A phenylalanine, one helical turn from an arginine on one side and from a glutamate on the other, gives this site its character: a greasy, aromatic landmark in charged surroundings. It belongs to a fungal N-terminal domain-containing protein from Sordariales, the target here.

Target sequence: MEIAAAVIGVADVAVRTSSKLWALSAAWRDAPLDLHSLRDDLTRTERFFGEIRQSLDRISLTQPGSMCDIFMLGSDLHELIDEGSLALRRVEAIVDGFSAIKYADTKAHSDKIREMGSRRKLLWLRQSRKVARLRQELAHIKSSICRILIVQNV

The binder is an 88-residue minibinder built from three helices.

Starting design: DLRRMYRKVARKALDLLDRPDSLSSAADQRELRRSAQAFKSMVERRRRRSRRRRRRSRRDRRDERRLVIVSLAFTALSDQFDDLRRRR

This is the structural model for those sequences.
Amino acid sequence: MEIAAAVIGVADVAVRTSSKLWALSAAWRDAPLDLHSLRDDLTRTERFFGEIRQSLDRISLTQPGSMCDIFMLGSDLHELIDEGSLALRRVEAIVDGFSAIKYADTKAHSDKIREMGSRRKLLWLRQSRKVARLRQELAHIKSSICRILIVQNV
Amino acid sequence: DLRRMYRKVARKALDLLDRPDSLSSAADQRELRRSAQAFKSMVERRRRRSRRRRRRSRRDRRDERRLVIVSLAFTALSDQFDDLRRRR
């Protein structure tokens, strides 16, 4: 697969996952702090891949051979972008799990709402180690991509 | 002038990435952030001037694209170092 397609793919996943995190964060009163931290990480990740995509769109439209010159270390870079896409899809899966917990099935008084809120926090706590690992993995992937981009132009 | 700045910022960024405890110095991290912002500004000014010119060589287009991509990398690294410091 061409690296331009991989960049488009990871940028799309980053946008989708960031949007879902913002929606979850807005809908979750008293959300855990690490949910808000994850949301902010994904906002920066969306910007990162979005700006790479925007730069490549300009290159692709004008000179495909120029894109090859810039990304001649392309197999390592392509692999990192695919890993980023996979990590983002794993974050998306976690977020989808919490978005599927619907208030509409809760017709009860404040006690039921309070119990559901506590249960959702416990479910999040079980995910918090996986979330921390994925955040570290994304940070490592982004810094590895940055290293390649810098070294290739030194 | 822009190439000299690029080499300076690149050396600093790669140094911080390569050291196991490279993220501990707040002064080095602030200097990288300031340098990355300055580099980004210079790249944007160069792009605006280049957009006004009708004829650009293949080398000129390649150099511009390299500068844009590298400025993204510098910015992303400075943001990441700020985040790691904040986690402590």

The phenylalanine is the target's F48, with R44 and E51 as its charged neighbours. A second helix adds C146, R147, L149 and I150, and the chain ends nearby at N153 and V154. In the starting design, binder helix 3 runs along both regions, while helix 1 offers Y6, L14 and D18 to the end of the second.

Everything said here about structure and binding is computed, not measured. Each variant is built on the running best, which at first is the starting design, and replaces it only if predicted to bind better.

## Variant 1: L72R and R87F

Both mutations fall towards the end of the binder. L72, in helix 3, packs against the target's E51 and I52. R87, in the tail after that helix, lies near the target's R135, so two positive charges sit close together.

The L72R, R87F variant's predicted engagement with the target fades severely, and the starting design remains the running best. The model finds no reliable placement for either new side chain. L72R probably matters, since it puts a charged, polar group where a greasy one met I52, but the pair is not separated.

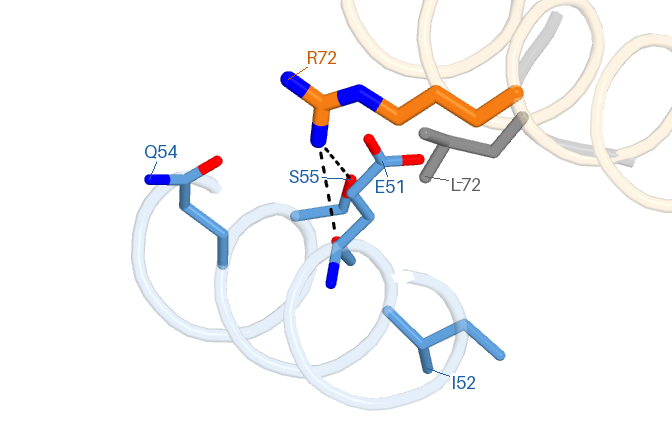
Close-up of L72R near the target's E51, I52, Q54 and S55, with the old side chain in gray, the new one in orange and the target's residues in blue. In every panel, a dashed line is a polar contact in that particular model; the text follows the consensus of the predictions, so the two can differ.

## Variant 2: Y6N and D83Y

Y6, in helix 1, bonds through its side chain to the backbone of the target's I150 and rests on N153 and V154. D83, in helix 3, sits close to the target's D41, negative beside negative.

Predicted affinity for the target after Y6N and D83Y: greatly reduced. The running best is unchanged. Again, no dependable pose emerges. D83Y removes a like charge, which ought to help if anything, so the loss of tyrosine's broad aromatic ring at position 6 is the likelier cause, though this is only an inference.

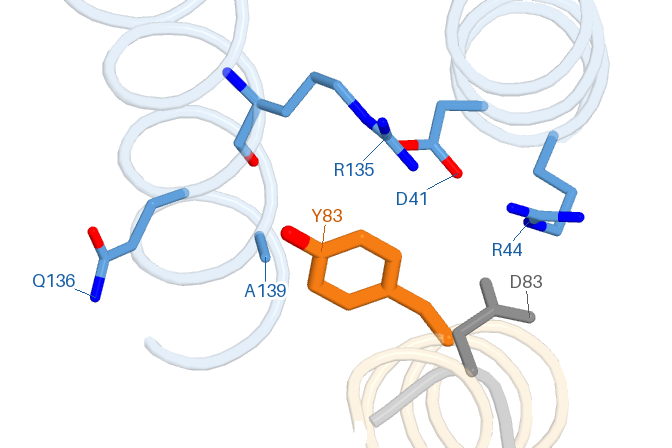
Close-up of D83Y with the target's D41, R44, R135, Q136 and A139.

## Variant 3: R66V and R87Y

R66, in helix 3, makes only marginal contact with the target's N153. R87 is the tail arginine near the target's R135. Both mutations replace a positive charge with an uncharged side chain.

Per the model, R66V with R87Y probably lowers affinity for the target by a wide margin, and the running best stands. Neither new residue is placed with confidence. The old contacts are too slight to explain so large a drop, and its cause stays open.

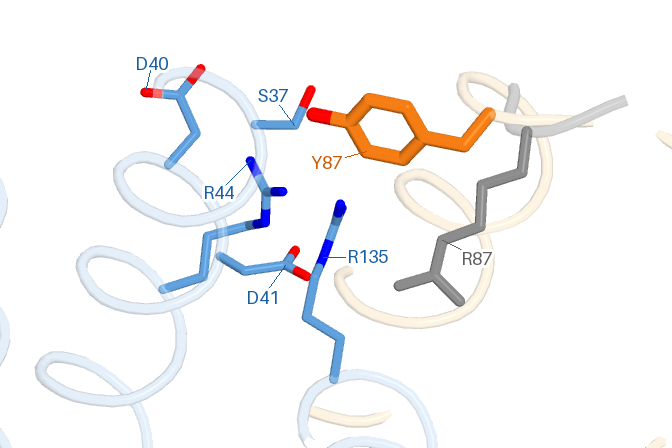
Close-up of R87Y with the target's S37, D40, D41, R44 and R135.

## Variant 4: D18Y and D79I

Two aspartates change. D18, in helix 1, forms a salt bridge with the target's R147. D79, in helix 3, packs against the target's R44.

[Prediction] D18Y with D79I in the binder — weakens binding to the target. The running best is kept. Y18 still rests on R147, and I79 reaches R44, R47 and F48, while the binder's Q80 gains a hydrogen bond to S143. More contact does not bring a better prediction here, perhaps because both mutations remove a negative charge that suits an arginine.

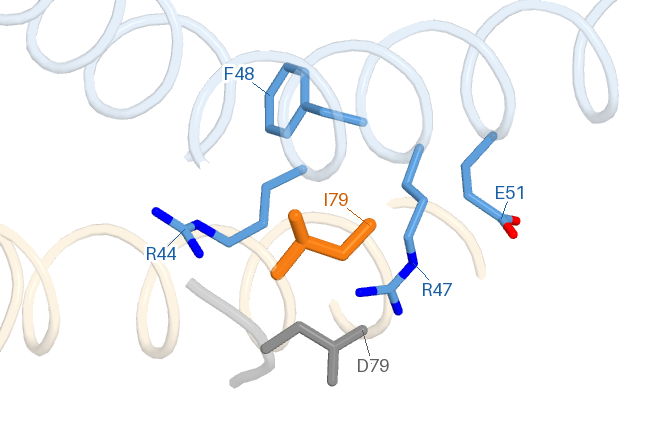
Close-up of D79I with the target's R44, R47, F48 and E51, the old binder laid onto the new pose.

## Variant 5: R66N and L77A

R66 returns, this time becoming asparagine, a shorter and uncharged residue. Its contact with the target's N153 is marginal. L77, also in helix 3, has no lasting contact with the target in the running best.

The R66N, L77A variant's engagement with the target is predicted to fade severely, so the running best does not move. N66 still only grazes N153, and A77 touches nothing. The binder's R86 now lies near the target's R135, an unfavourable pairing of like charges, but the contacts as a whole do not account for the size of the loss.

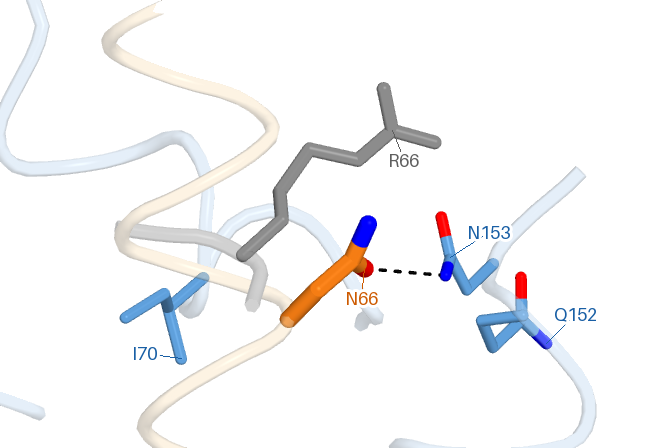
Close-up of R66N with the target's I70, Q152 and N153.

## Variant 6: R65N and L72I

R65, in helix 3, lays its long side chain over the target's I59 and I70. L72, two turns further along, packs against E51 and I52. One mutation shortens a charged residue; the other merely reshapes a greasy one.

Predicted affinity for the target after R65N and L72I: improved. This variant becomes the running best. N65 keeps I59 and adds a hydrogen bond to the target's Q63, while the backbones of the binder's R58 and R62 also bond to Q63. I72 now meets F48 and E51. An uncharged amide plausibly suits polar Q63 well, but the two mutations arrive together and neither can claim the gain.

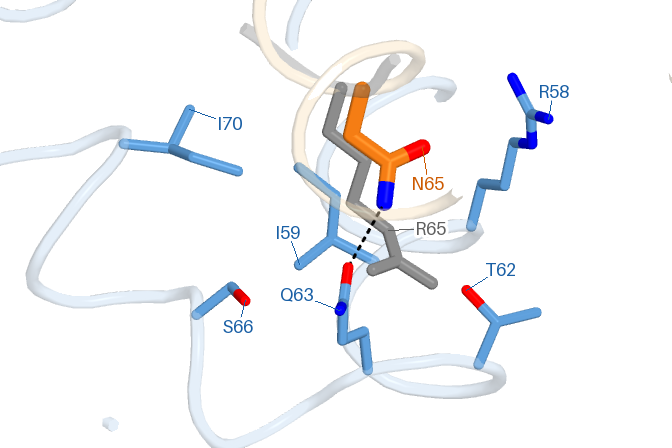
Close-up of R65N with the target's R58, I59, T62, Q63, S66 and I70.

## Variant 7: A76V and L77A

In the new running best, A76 packs on the target's F48, and its neighbour L77 now packs on S143 and C146. One mutation enlarges a small residue, and the other cuts a larger one down.

Per the model, A76V with L77A probably lowers affinity for the target substantially. The running best holds. V76 touches both F48 and C146, but A77 touches nothing, the pose shifts, and the backbone bonds from the binder's R58 and R62 to Q63 disappear. Alanine is probably too small to replace leucine's greasy contact.

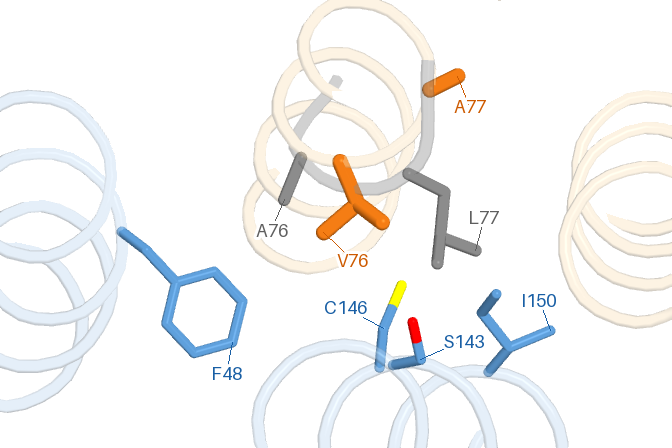
Close-up of A76V and L77A with the target's F48, S143, C146 and I150.

## Variant 8: D18L and V70F

D18 holds its salt bridge with the target's R147. V70, in helix 3, packs on N153. Here the first becomes greasy and the second aromatic and much larger.

[Prediction] D18L with V70F in the binder — weakens binding to the target. The running best remains. Neither new side chain keeps a steady contact, and the pose shifts. Leucine cannot pair with R147's charge, and phenylalanine may be too bulky for position 70; the variant does not tell the two effects apart.

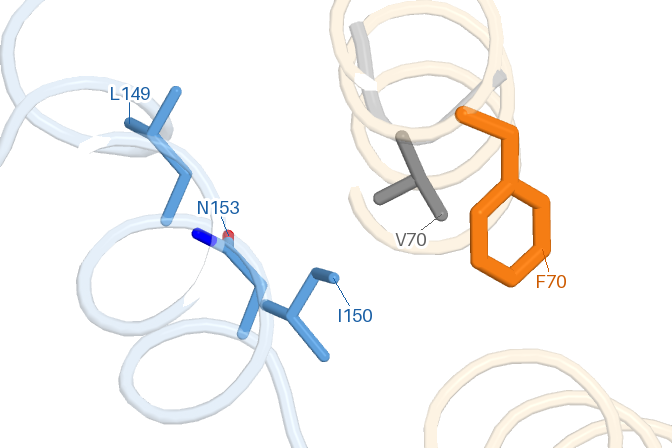
Close-up of V70F with the target's L149, I150 and N153.

## Variant 9: L14W and R58L

L14, in helix 1, packs on the target's R147, I150 and V151. The binder's R58, in helix 3, meets Q63 through its backbone, so its side chain is not what makes that bond.

The L14W, R58L variant's engagement with the target likely fades, and the running best is retained. W14 keeps I150 and V151 but loses R147, while L58 preserves the backbone bond. Tryptophan's bulk may fit less well than leucine, yet most contacts survive and do not fully explain the result.

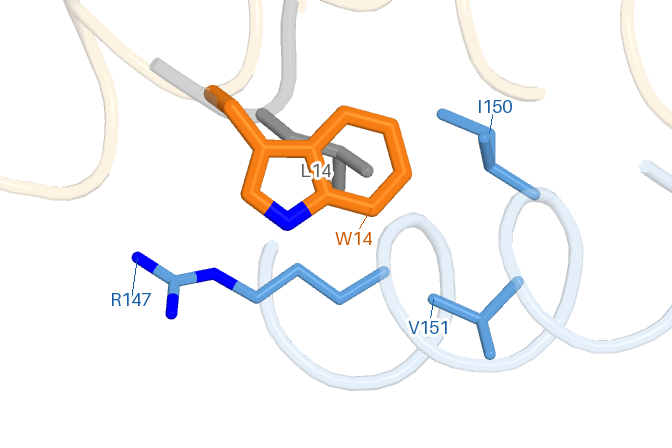
Close-up of L14W with the target's R147, I150 and V151.

## Variant 10: D18Y and L77Y

D18 again gives up its salt bridge with the target's R147 for a tyrosine. L77, which packs on S143 and C146, becomes tyrosine too.

Predicted affinity for the target after D18Y and L77Y: greatly reduced. The running best carries on. Y18 packs on R147 and hydrogen-bonds to it, but Y77 finds no steady partner, the pose shifts, and the backbone bonds to Q63 are lost. A larger, more polar side chain probably suits leucine's place at 77 poorly.

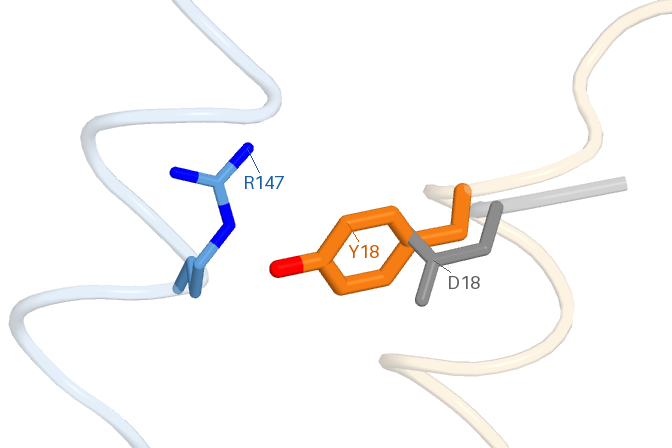
Close-up of D18Y with the target's R147, the old binder laid onto the new pose.

## Variant 11: R47K and R86Q

The binder's R47, in helix 2, lies near the target's R58, and its R86, in helix 3, near the target's R44. Both are like-charge pairings. The first mutation keeps the positive charge; the second removes it.

Per the model, R47K with R86Q probably does not alter affinity for the target, and the running best is not replaced. K47 remains near R58, while Q86 has no steady contact. Swapping one positive residue for another plausibly changes little, and the loss of R86's charge has no visible net effect here.

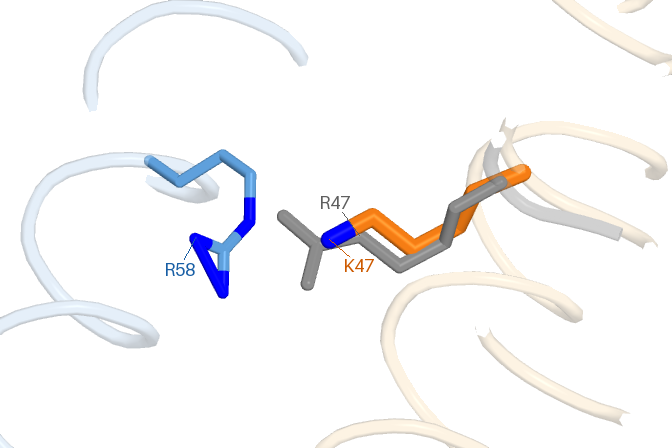
Close-up of R47K with the target's R58.

## Variant 12: I69E and L77I

I69, in helix 3, sits among the target's S55, I70, F71 and L149. L77 packs on S143 and C146. One mutation introduces a negative charge; the other exchanges one greasy shape for another.

[Prediction] I69E with L77I in the binder — weakens binding to the target markedly. The running best survives. E69 keeps only L149, and I77 keeps only C146. A charged side chain is a poor match for I70 and F71, which likely accounts for much of the loss, though L77I may contribute.

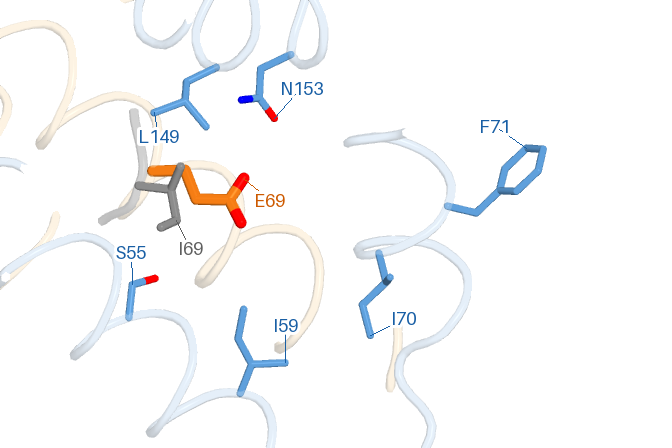
Close-up of I69E with the target's S55, I59, I70, F71, L149 and N153.

## Variant 13: L17K and V68L

L17, in helix 1, packs on the target's R147. V68, in helix 3, only brushes S55 and R58. The mutations add a positive charge at 17 and a little greasy bulk at 68.

The L17K, V68L variant's engagement with the target is predicted to fade severely, leaving the running best in place. K17 still lies against R147, but the neighbouring D18 loses its salt bridge with that arginine. Positive lysine beside positive arginine probably repels. L68 touches the target no more than V68 did.

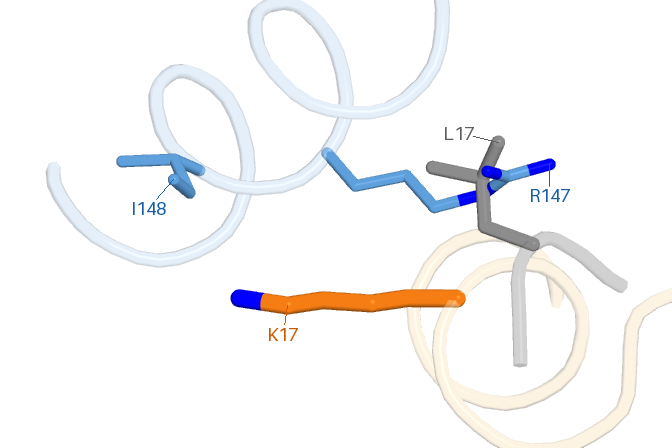
Close-up of L17K with the target's R147 and I148, the old binder laid onto the new pose.

## Variant 14: R47K and V70L

R47K returns, again near the target's R58. V70, which packs on N153, becomes leucine, slightly larger and still greasy.

Predicted affinity for the target after R47K and V70L: improved. This variant is the new running best. K47 stays near R58, while L70 packs on I150, N153 and V154. The wider greasy contact is a likely reason. R47K made little difference beside R86Q, which points towards V70L without proving it.

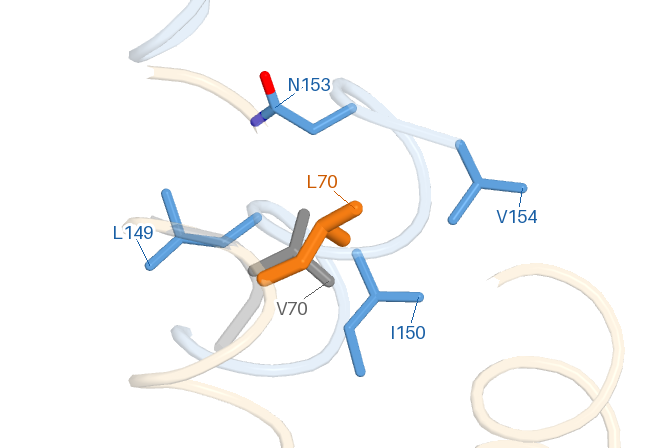
Close-up of V70L with the target's L149, I150, N153 and V154.

## Variant 15: R46A and A76V

R46, in helix 2, has no steady contact with the target. A76 packs on F48, and the valine tried earlier beside L77A is now tried beside a different partner.

Per the model, R46A with A76V probably lowers affinity for the target, so the running best is not displaced. V76 gains C146 and keeps F48, yet the pose shifts and the backbone bonds to Q63 vanish, as they did with the earlier A76V. The added bulk may push the helix out of place.

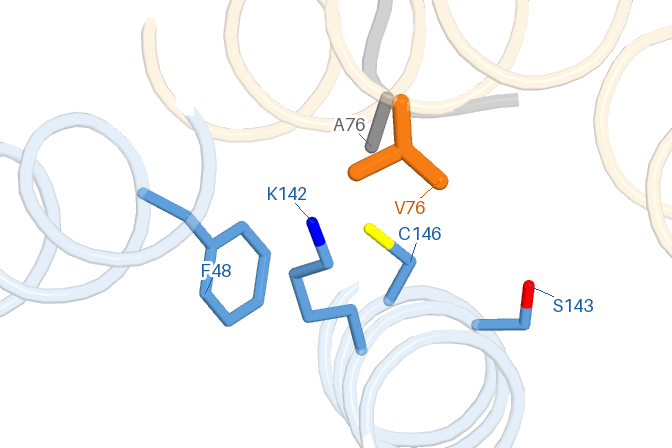
Close-up of A76V with the target's F48, K142, S143 and C146.

## What this target wants

The overall best is the R47K, V70L variant, which also carries R65N and L72I. It is predicted to bind far better than the starting design.

Final design: DLRRMYRKVARKALDLLDRPDSLSSAADQRELRRSAQAFKSMVERRKRRSRRRRRRSRRDRRDENRLVILSIAFTALSDQFDDLRRRR

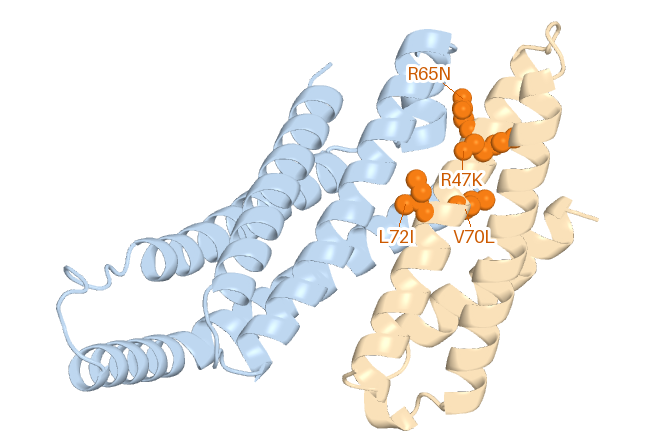
The whole final complex, with the target in pale blue, the binder in pale orange and the side chains that differ from the start shown as orange spheres.

The predictions favor a greasy stripe along binder helix 3. Position 69 wants a greasy residue against I70, F71 and L149, and glutamate is best avoided. Position 70 favors leucine over valine or phenylalanine. Position 72 accepts isoleucine near F48, E51 and I52, but not, it seems, arginine. Position 76 is best kept small. Leucine looks best at 77, since alanine, tyrosine and isoleucine all appear in much weaker variants, always with a partner mutation.

Around Q63, asparagine at 65 belongs to an improved design, as do the backbone bonds from 58 and 62. Arginine at 66 seems worth keeping, although the contacts do not show why.

On helix 1, the predictions favor a negative charge at 18 to pair with R147, greasy leucines at 14 and 17, and tyrosine at 6. A positive charge at 17 is a risk beside R147. At 47, lysine serves about as well as arginine. Because every variant pairs two mutations, these single-position lessons remain inferences.